The target is a YkgJ family cysteine cluster protein from Euryarchaeota.

Target sequence, possibly a single domain: MYLSPLNLIPWKKIESWACVHCGKCCSSYDIPVTFEEEERLKKYGNVFKKAKIGLYLRKKKGKCVFWRKNRGCTIYAERPKACRSYPFYVRKEGEEDAYFDGFFIYIDAECRGINKGDPNSLLQWIKYAIEIKNS

Starting antibody Fv, numbered sequentially along each chain: VH: EVQLVQSGAEVKKPGSSVKVSCKASGYTFEFYAMHWVRQAPGQGLEWIGYIFPYRDTIKYAQKFQGRVTLTSDKSTSTAYMELSSLRSEDTAVYYCARNLNFTGSFAVWGQGTTVTVSS VL: DIQMTQSPSSLSASVGDRVTITCRASEHIEKLLSWYQQKPGKVPKLLIYNAYQLKEGVPSRFSGSGSGTDFTLTISSLQPEDVATYYCQHNYRTPLTFGQGTRLEIK

Co-folded model of the target and the binder:
């Protein structure tokens, strides 16, 4: 069970977003994995932790097992759904400033990627978050 | 296949203007920013600016502010860069470029347009 | 504006050598740095994005590292076809400035 983010803003309030590969979310959240993700990632060895409800990525010294300070996430292209959708939160209802294509898109204001990168990547990531939500 | 095809070489006199076109194909034109980059002979790469049709946003490097105008035409999937008040130091190859999906790095480049400014 | 400074400006190395090129940003840019290769008369080619991620189709002898202000492009074993000028670029915020370039030649 996830804790709800406390500081969400509507997507229209930012100009751009890009993952800056800082690793903050890798240490700040427990990362749930699906059955498919377990099968795909088990090739990396002992990287999972079972909990009462579900399966999560293992942490070493408070950080995701796949995170490296000078390299970032070593499996960035293969990340679980939870990592691939962060910092976006897709809702069925919300403010006008969050509306996008039948959904209401909010962003964790604590993400360091806000207003970074090329402006078109924001829309690509929003569409991707919607796709993940619907799978 | 994503492709960017630019207009042909131009020879211009100082004080005139040039307008370079960049016709895009293989993707939904308005959903990507189009960047412009130039390279003077024997020199490095220099970012000029971008236009992003979906949100109607345009950004210029300060060096070009006031002399460059970026436009686009969604119906023809074509971006344009106009540079005015040309000087000899504006002689360069001008590129359009599009980002890699999900990142701001330039994965697709036009073939370049040589602009020569001479008397 | 964020300035990108490459070092060295040029270098010569032998086939098989390990080659290292550095790039320094005037501000902290996290990992939002790209590396490009440009051969004479050709358009630039993206090698690495997000400081460490290899673009599909780029040989594995290329790697990138760094975060913050100091970044490195490494060629583990130089090949003849690697003769080119290499550029770093940040995409942290506009303007998206390039380094001045590093010209690499074979001895």
């Amino acid at each position: 069970m996830y804790l709800s983010p406390l500081n969400l803003i509507p997507w229209k309030k930012i100009e751009s977003w890009a993952c800056v590969h800082c690793g903050k979310c890798c240490s700040s959240y427990d990362i749930p994995v699906t059955f498919e993700e377990e099968e795909r990632l088990k090739k990396y060895g002992n990287v999972f932790k079972k909990a009462k409800i579900g399966l999560y990525l293992r942490k070493k010294k408070g950080k995701c097992v796949f995170w490296r300070k000078n390299r970032g996430c070593t499996i960035y292209a293969e990340r679980p759904k939870a990592c691939r959708s962060y910092p976006f939160y897709v809702r069925k209802e919300g403010e006008e400033d969050a509306y996008f294509d039948g959904f209401f898109i909010y962003i964790d204001a604590e993400c360091r990627g806000i207003n970074k990168g090329d402006p078109n990547s924001l829309l690509q990531w929003i569409k991707y978050a919607i796709e993940i939500k619907n799978s | 296949e994503v492709q960017l095809v630019q207009s042909g070489a131009e020879v211009k006199k100082p004080g005139s203007s040039v307008k370079v076109s960049c016709k895009a194909s293989g993707y939904t034109f308005e959903f990507y920013a189009m960047h412009w980059v130039r390279q003077a002979p024997g020199q490095g790469l220099e970012w000029i600016g971008y236009i992003f049709p979906y949100r109607d946003t345009i950004k210029y490097a300060q060096k070009f502010q006031g002399r460059v105008t970026l436009t686009s035409d969604k119906s023809t999937s074509t971006a344009y860069m106009e540079l005015s008040s040309l000087r000899s130091e504006d002689t360069a190859v001008y590129y359009c470029a599009r980002n890699l999906n999900f990142t701001g790095s330039f994965a697709v480049w036009g073939q370049g347009t040589t602009v020569t400014v001479s008397s | 504006d964020i300035q990108m400074t490459q070092s060295p400006s040029s270098l010569s190395a032998s086939v098989g050598d390990r080659v290292t090129i550095t790039c320094r940003a005037s501000e902290h840019i996290e990992k939002l740095l790209s590396w490009y290769q440009q051969k004479p008369g050709k358009v630039p080619k993206l090698l690495i994005y997000n400081a460490y991620q290899l673009k599909e189709g780029v040989p594995s002898r290329f790697s990138g590292s760094g975060s913050g202000t100091d970044f490195t492009l490494t060629i583990s074993s130089l090949q003849p076809e690697d003769v080119a000028t290499y550029y770093c670029q940040h995409n942290y915020r506009t303007p998206l400035t390039f380094g001045q370039g590093t010209r690499l030649e074979i001895k």

Every structure and binding effect described here is a computer prediction rather than a measurement.

If heavy-chain Tyr50 to Ser and light-chain Tyr92 to Gln were made together, would you call the result a stronger or weaker binder?

Prediction: Much weaker, so the starting sequence remains the working design. In CDR-H2, Tyr50 rests against target Pro119. In CDR-L3, Tyr92 lies against target Lys116 and shares a backbone hydrogen bond with target Gly117. The variant cannot be placed reliably on the target. Lost aromatic surface is a plausible cause, though either replacement could be responsible.

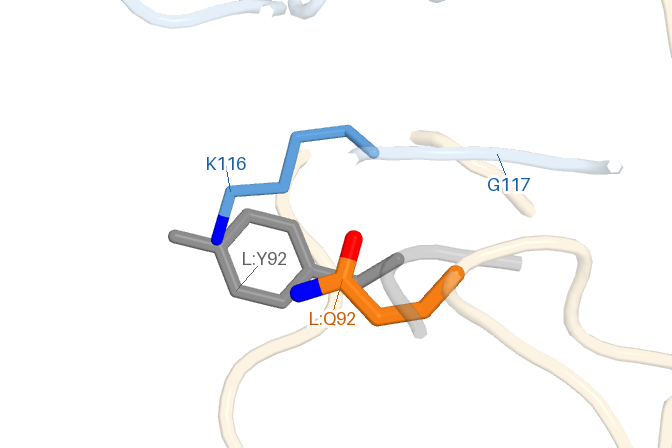
Light-chain Tyr92 to Gln near target Lys116 and Gly117, with the old side chain gray, the new one orange and target residues blue. In every panel, a dashed line is a polar contact in that particular model; a bond that most other predictions lack is treated as absent in the text.

With heavy-chain Tyr32 to Asn and Phe102 to Trp, is binding to the target tightened or loosened?

Prediction: Greatly loosened, and the pair is dropped. Tyr32 in CDR-H1 touches and hydrogen-bonds to target Gln124. Phe102 in CDR-H3 sits against the helical target residues Gln124, Trp125 and Tyr128, its backbone hydrogen-bonding to the first two. No dependable binding arrangement emerges. Trp may be too large, or Asn too small.

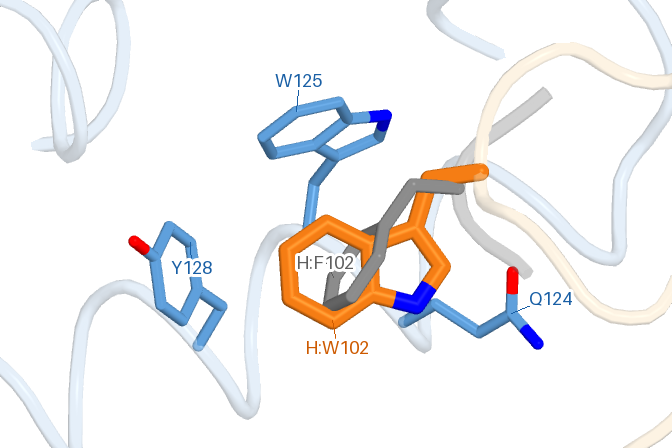
Heavy-chain Phe102 to Trp near target Gln124, Trp125 and Tyr128.

Would light-chain Leu32 to Tyr be considered an affinity-maturing change?

Prediction: No, it erodes affinity, and Leu stays. This CDR-L1 residue trades a hydrophobic contact with target Val20 for contacts with target Ala18 and Cys19, including a hydrogen bond to the latter's backbone. The heavy chain gains contacts with target Asn120 and Leu123, but backbone hydrogen bonds disappear between heavy-chain Phe102 and target Trp125, and between light-chain Asn91 and target Gly117. The larger ring may shift the whole fit.

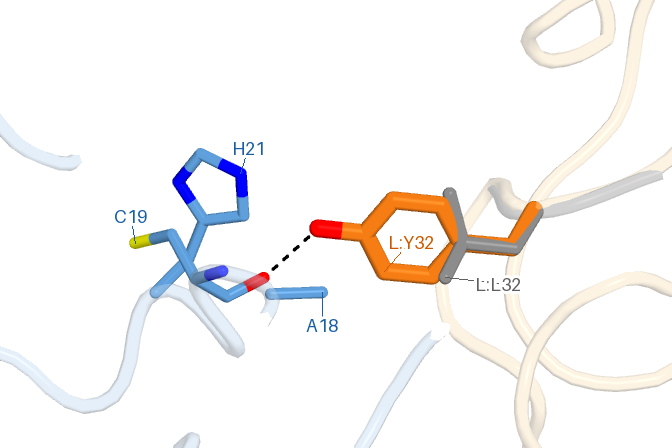
Light-chain Leu32 to Tyr near target Ala18, Cys19 and His21, with the old binder superimposed on the new pose.

If light-chain Tyr52 to Phe and Gln53 to Ile were made, would the result be a stronger or weaker binder?

Prediction: Weaker, and neither is kept. Tyr52 in CDR-L2 contacts target His21, Arg71 and Gly72, and hydrogen-bonds to His21 and the backbone of target Cys73. Phe retains only the packing against His21, while position 53 merely grazes the target either way. New heavy-chain contacts with target Asn120 and Gln124 do not compensate. The missing hydroxyl is the likelier cause, though it is not tested alone.

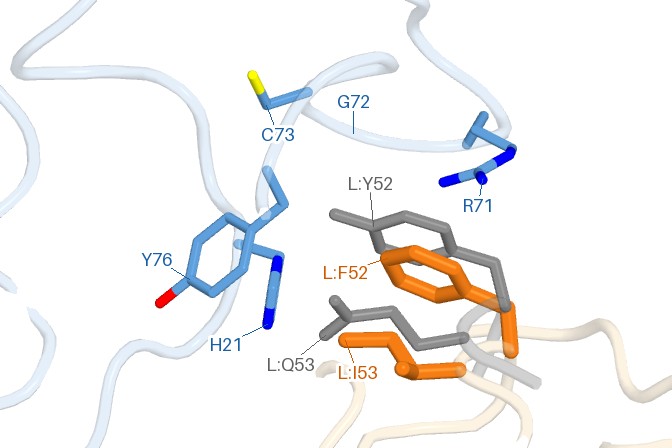
Light-chain Tyr52 to Phe and Gln53 to Ile near target His21, Arg71, Gly72, Cys73 and Tyr76.

With light-chain Asn50 to Gln, is binding tightened or loosened?

Prediction: Loosened sharply, so Asn stays. From CDR-L2, it touches and hydrogen-bonds to target His21. Gln offers the same amide on a longer arm, yet leaves the complex uncertain, suggesting that reach matters as much as chemistry here.

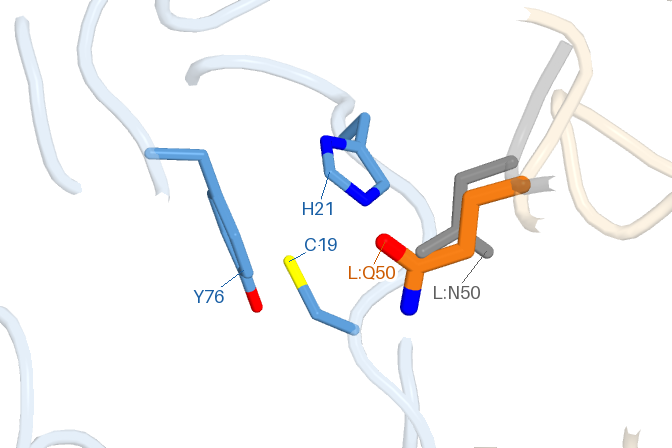
Light-chain Asn50 to Gln near target Cys19, His21 and Tyr76.

Would heavy-chain Phe52 to Ile count as an affinity-maturing change?

Prediction: No, it erodes affinity severely and is discarded. The CDR-H2 ring covers target Pro119, Asn120 and Leu123. With Ile, no trustworthy complex forms in the model. This helical patch seems to need a broad, flat face, beyond simple hydrophobicity.

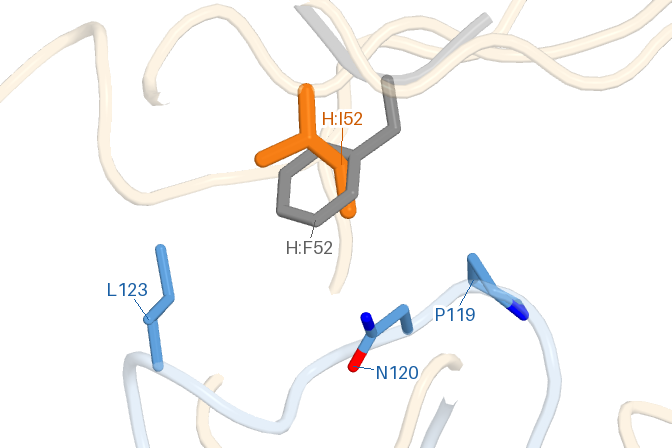
Heavy-chain Phe52 to Ile near target Pro119, Asn120 and Leu123.

If light-chain Lys31 to His were made, would you call the result stronger or weaker?

Prediction: Neither; it is comparable to before, and the working design keeps Lys. In CDR-L1, Lys31 lies against target His21 and hydrogen-bonds to the backbones of target Val20 and His21. The new His makes no lasting contact, and light-chain Leu32 also loses target Val20. The contacts do not explain why this costs so little.

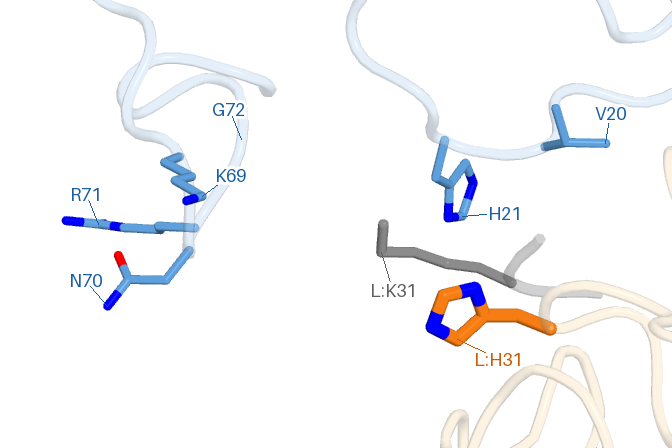
Light-chain Lys31 to His near target Val20, His21 and Lys69 through Gly72.

With heavy-chain Phe52 to Met and light-chain Tyr52 to Val, is binding tightened or loosened?

Prediction: Much loosened, and both are set aside. One ring is removed from target Pro119, Asn120 and Leu123, the other from target His21, Arg71 and Gly72, and the binder's placement becomes unreliable. The result fits a preference for aromatics at both sites, but cannot apportion the loss.

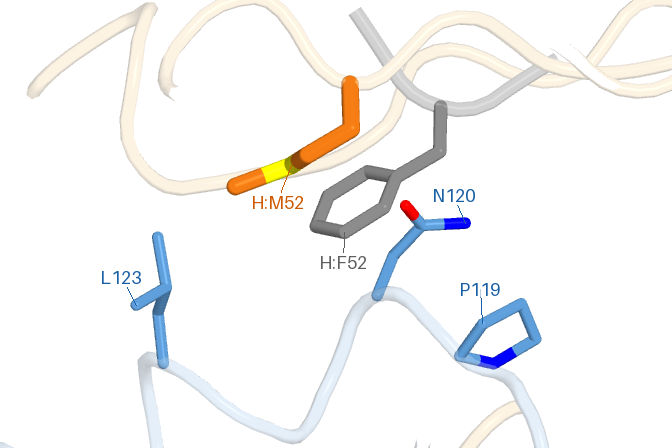
Heavy-chain Phe52 to Met near target Pro119, Asn120 and Leu123.

Would heavy-chain Gly104 to Tyr be considered an affinity-maturing change?

Prediction: No, affinity falls steeply, so Gly remains. This CDR-H3 residue only brushes target Asp118. Tyr gives no credible bound structure, perhaps because its bulky ring exceeds the available space.

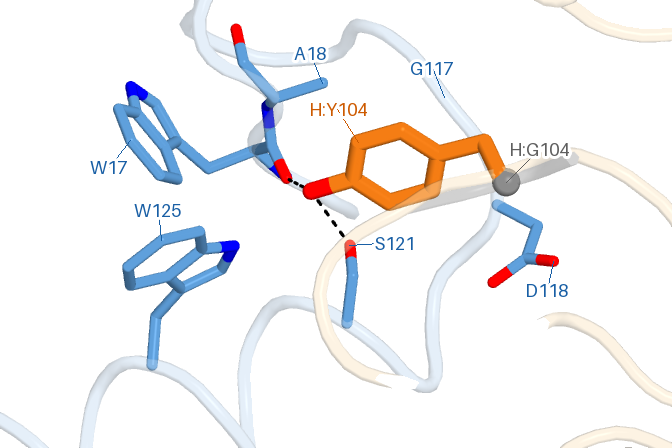
Heavy-chain Gly104 to Tyr near target Trp17, Ala18, Gly117, Asp118, Ser121 and Trp125.

If heavy-chain Tyr32 to Ile and Phe102 to Tyr were made, would the binder be stronger or weaker?

Prediction: Weaker, leaving the working design unchanged. Tyr102 preserves the contacts of Phe with target Gln124, Trp125 and Tyr128. Ile32 still touches target Gln124 but cannot hydrogen-bond through its side chain. Although heavy-chain Asn101 gains a bond to Gln124 and heavy-chain Ala33 meets target Asn120, the lost bond or the added hydroxyl may carry a greater cost.

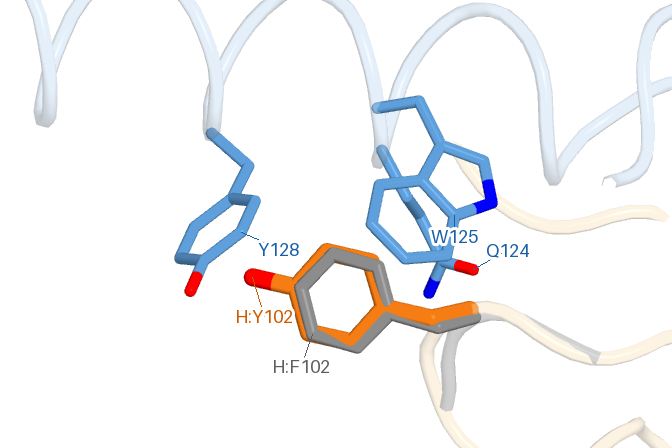
Heavy-chain Phe102 to Tyr near target Gln124, Trp125 and Tyr128.

With heavy-chain His35 to Arg and light-chain Tyr92 to Glu, is binding tightened or loosened?

Prediction: Loosened heavily, and neither is retained. His35 in CDR-H1 hydrogen-bonds to target Asp118, and Tyr92 lies against target Lys116. Both new charges look complementary, yet no convincing complex results. Arg may be too long, or Glu a poor substitute for the ring.

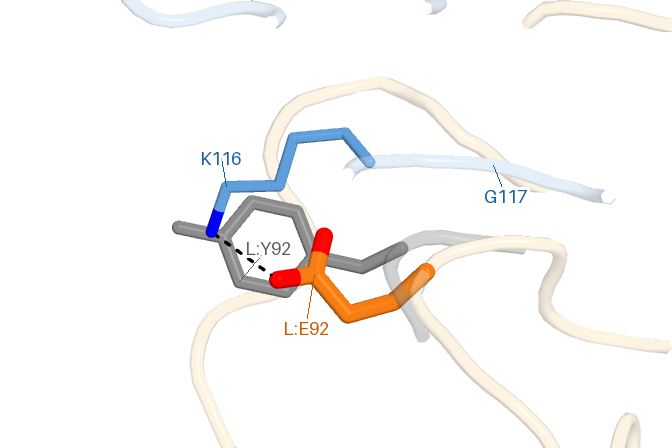
Light-chain Tyr92 to Glu near target Lys116 and Gly117.

Would light-chain Lys31 to Phe count as an affinity-maturing change?

Prediction: Yes, it matures affinity, and this variant becomes the working design. Phe keeps the packing against target His21 but gives up the hydrogen bonds to the target backbone, and heavy-chain Tyr32 loses its packing against target Gln124. These contacts do not account for the gain. A large nonpolar ring may suit this loop surface better than Lys or the smaller, more polar His.

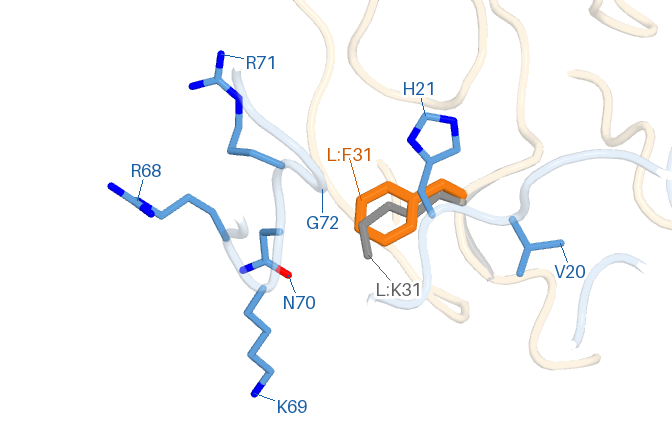
Light-chain Lys31 to Phe near target Val20, His21 and Arg68 through Gly72.

If heavy-chain Phe31 to Asp and Gly104 to Asn were made, would you call the result stronger or weaker?

Prediction: Stronger, and both join the working design. Each old residue only skims the target. Asp31 in CDR-H1 now touches target Leu123 and forms a salt bridge with target Lys127. Asn104 rests against target Gly117 and hydrogen-bonds to target Ser121 and the backbone of Asp118, so a compact amide apparently fits where Tyr does not. Heavy-chain Phe102 loses its backbone bond to target Trp125. Either replacement, or both, may supply the gain.

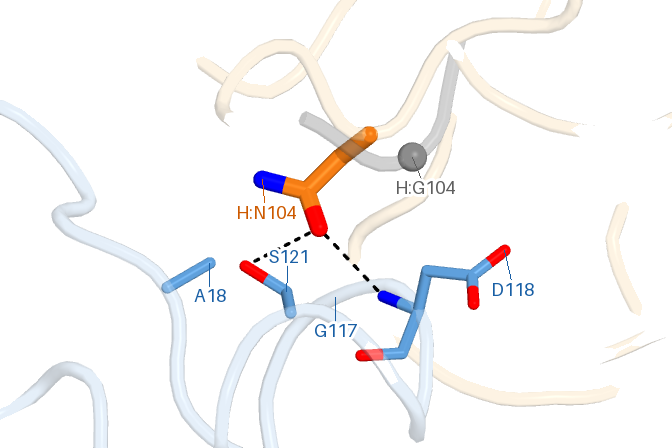
Heavy-chain Gly104 to Asn near target Ala18, Gly117, Asp118 and Ser121.

With heavy-chain Ala33 to Thr and light-chain Leu96 to Arg, is binding tightened or loosened?

Prediction: Tightened, by the look of it, and both are carried forward. Thr33 in CDR-H1 keeps Ala's contact with target Pro119 and backbone bond to target Asn120, and adds a side-chain bond to Asn120. In CDR-L3, where Leu makes no persistent contact, Arg96 forms a salt bridge with target Asp118. Heavy-chain Phe102 regains its bond to target Trp125, while some heavy-chain contacts with target Lys12, Asn120 and Gln124 lapse. Both new polar interactions plausibly help, but their shares are unknown.

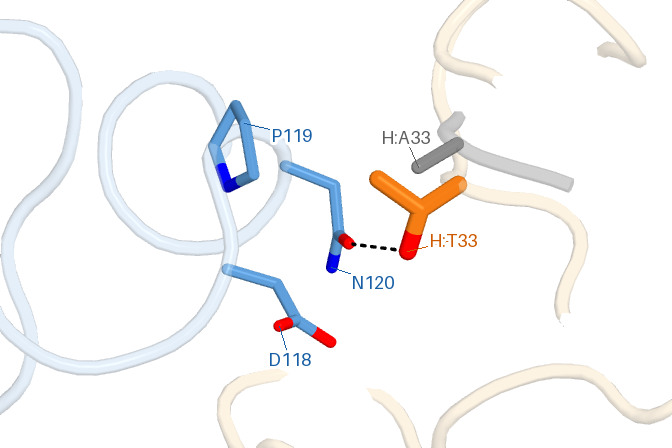
Heavy-chain Ala33 to Thr near target Asp118, Pro119 and Asn120.

This last variant is the best overall, with a confidently modelled interface and far stronger predicted binding than the start. It carries heavy-chain Asp31, Thr33 and Asn104 and light-chain Phe31 and Arg96. In this complex, light-chain Phe31 spreads across target Val20, His21, Asn70, Arg71 and Gly72.

Final sequence: VH: EVQLVQSGAEVKKPGSSVKVSCKASGYTFEDYTMHWVRQAPGQGLEWIGYIFPYRDTIKYAQKFQGRVTLTSDKSTSTAYMELSSLRSEDTAVYYCARNLNFTNSFAVWGQGTTVTVSS VL: DIQMTQSPSSLSASVGDRVTITCRASEHIEFLLSWYQQKPGKVPKLLIYNAYQLKEGVPSRFSGSGSGTDFTLTISSLQPEDVATYYCQHNYRTPRTFGQGTRLEIK

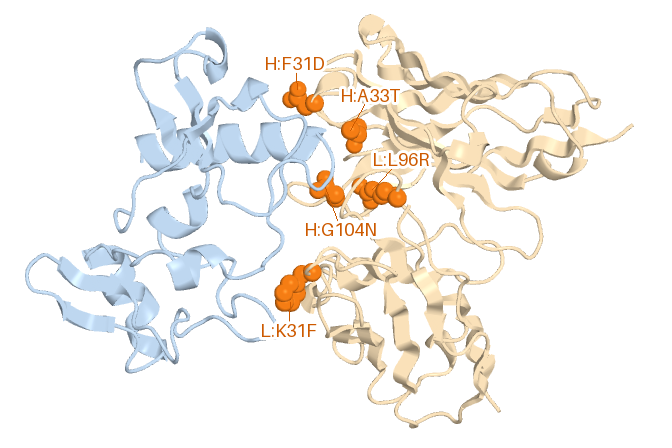
The whole final complex, with the target pale blue, the binder pale orange and side chains that differ from the start as orange spheres.

Along target Lys116 to Tyr128, the predictions favor aromatic packing combined with well-placed polar groups. The rings are heavy-chain Tyr50 and Phe52 at target Pro119, heavy-chain Tyr32 and Phe102 at target Gln124, and light-chain Tyr92 at target Lys116. Heavy-chain Thr33, His35 and Asn104 provide compact hydrogen-bonding side chains around target Asp118, Asn120 and Ser121. Opposite charges pair heavy-chain Asp31 with target Lys127, and light-chain Arg96 with target Asp118.

At the target loops bearing His21 and Arg71, the predictions favor light-chain Phe31, an aliphatic Leu32, a short amide at Asn50 and a hydroxyl-bearing ring at Tyr52.

They disfavor removing the central rings, lengthening light-chain Asn50, placing Tyr at light-chain 32 or heavy-chain 104, and relying on charge matching without regard to fit. Preferences drawn only from paired replacements remain tentative.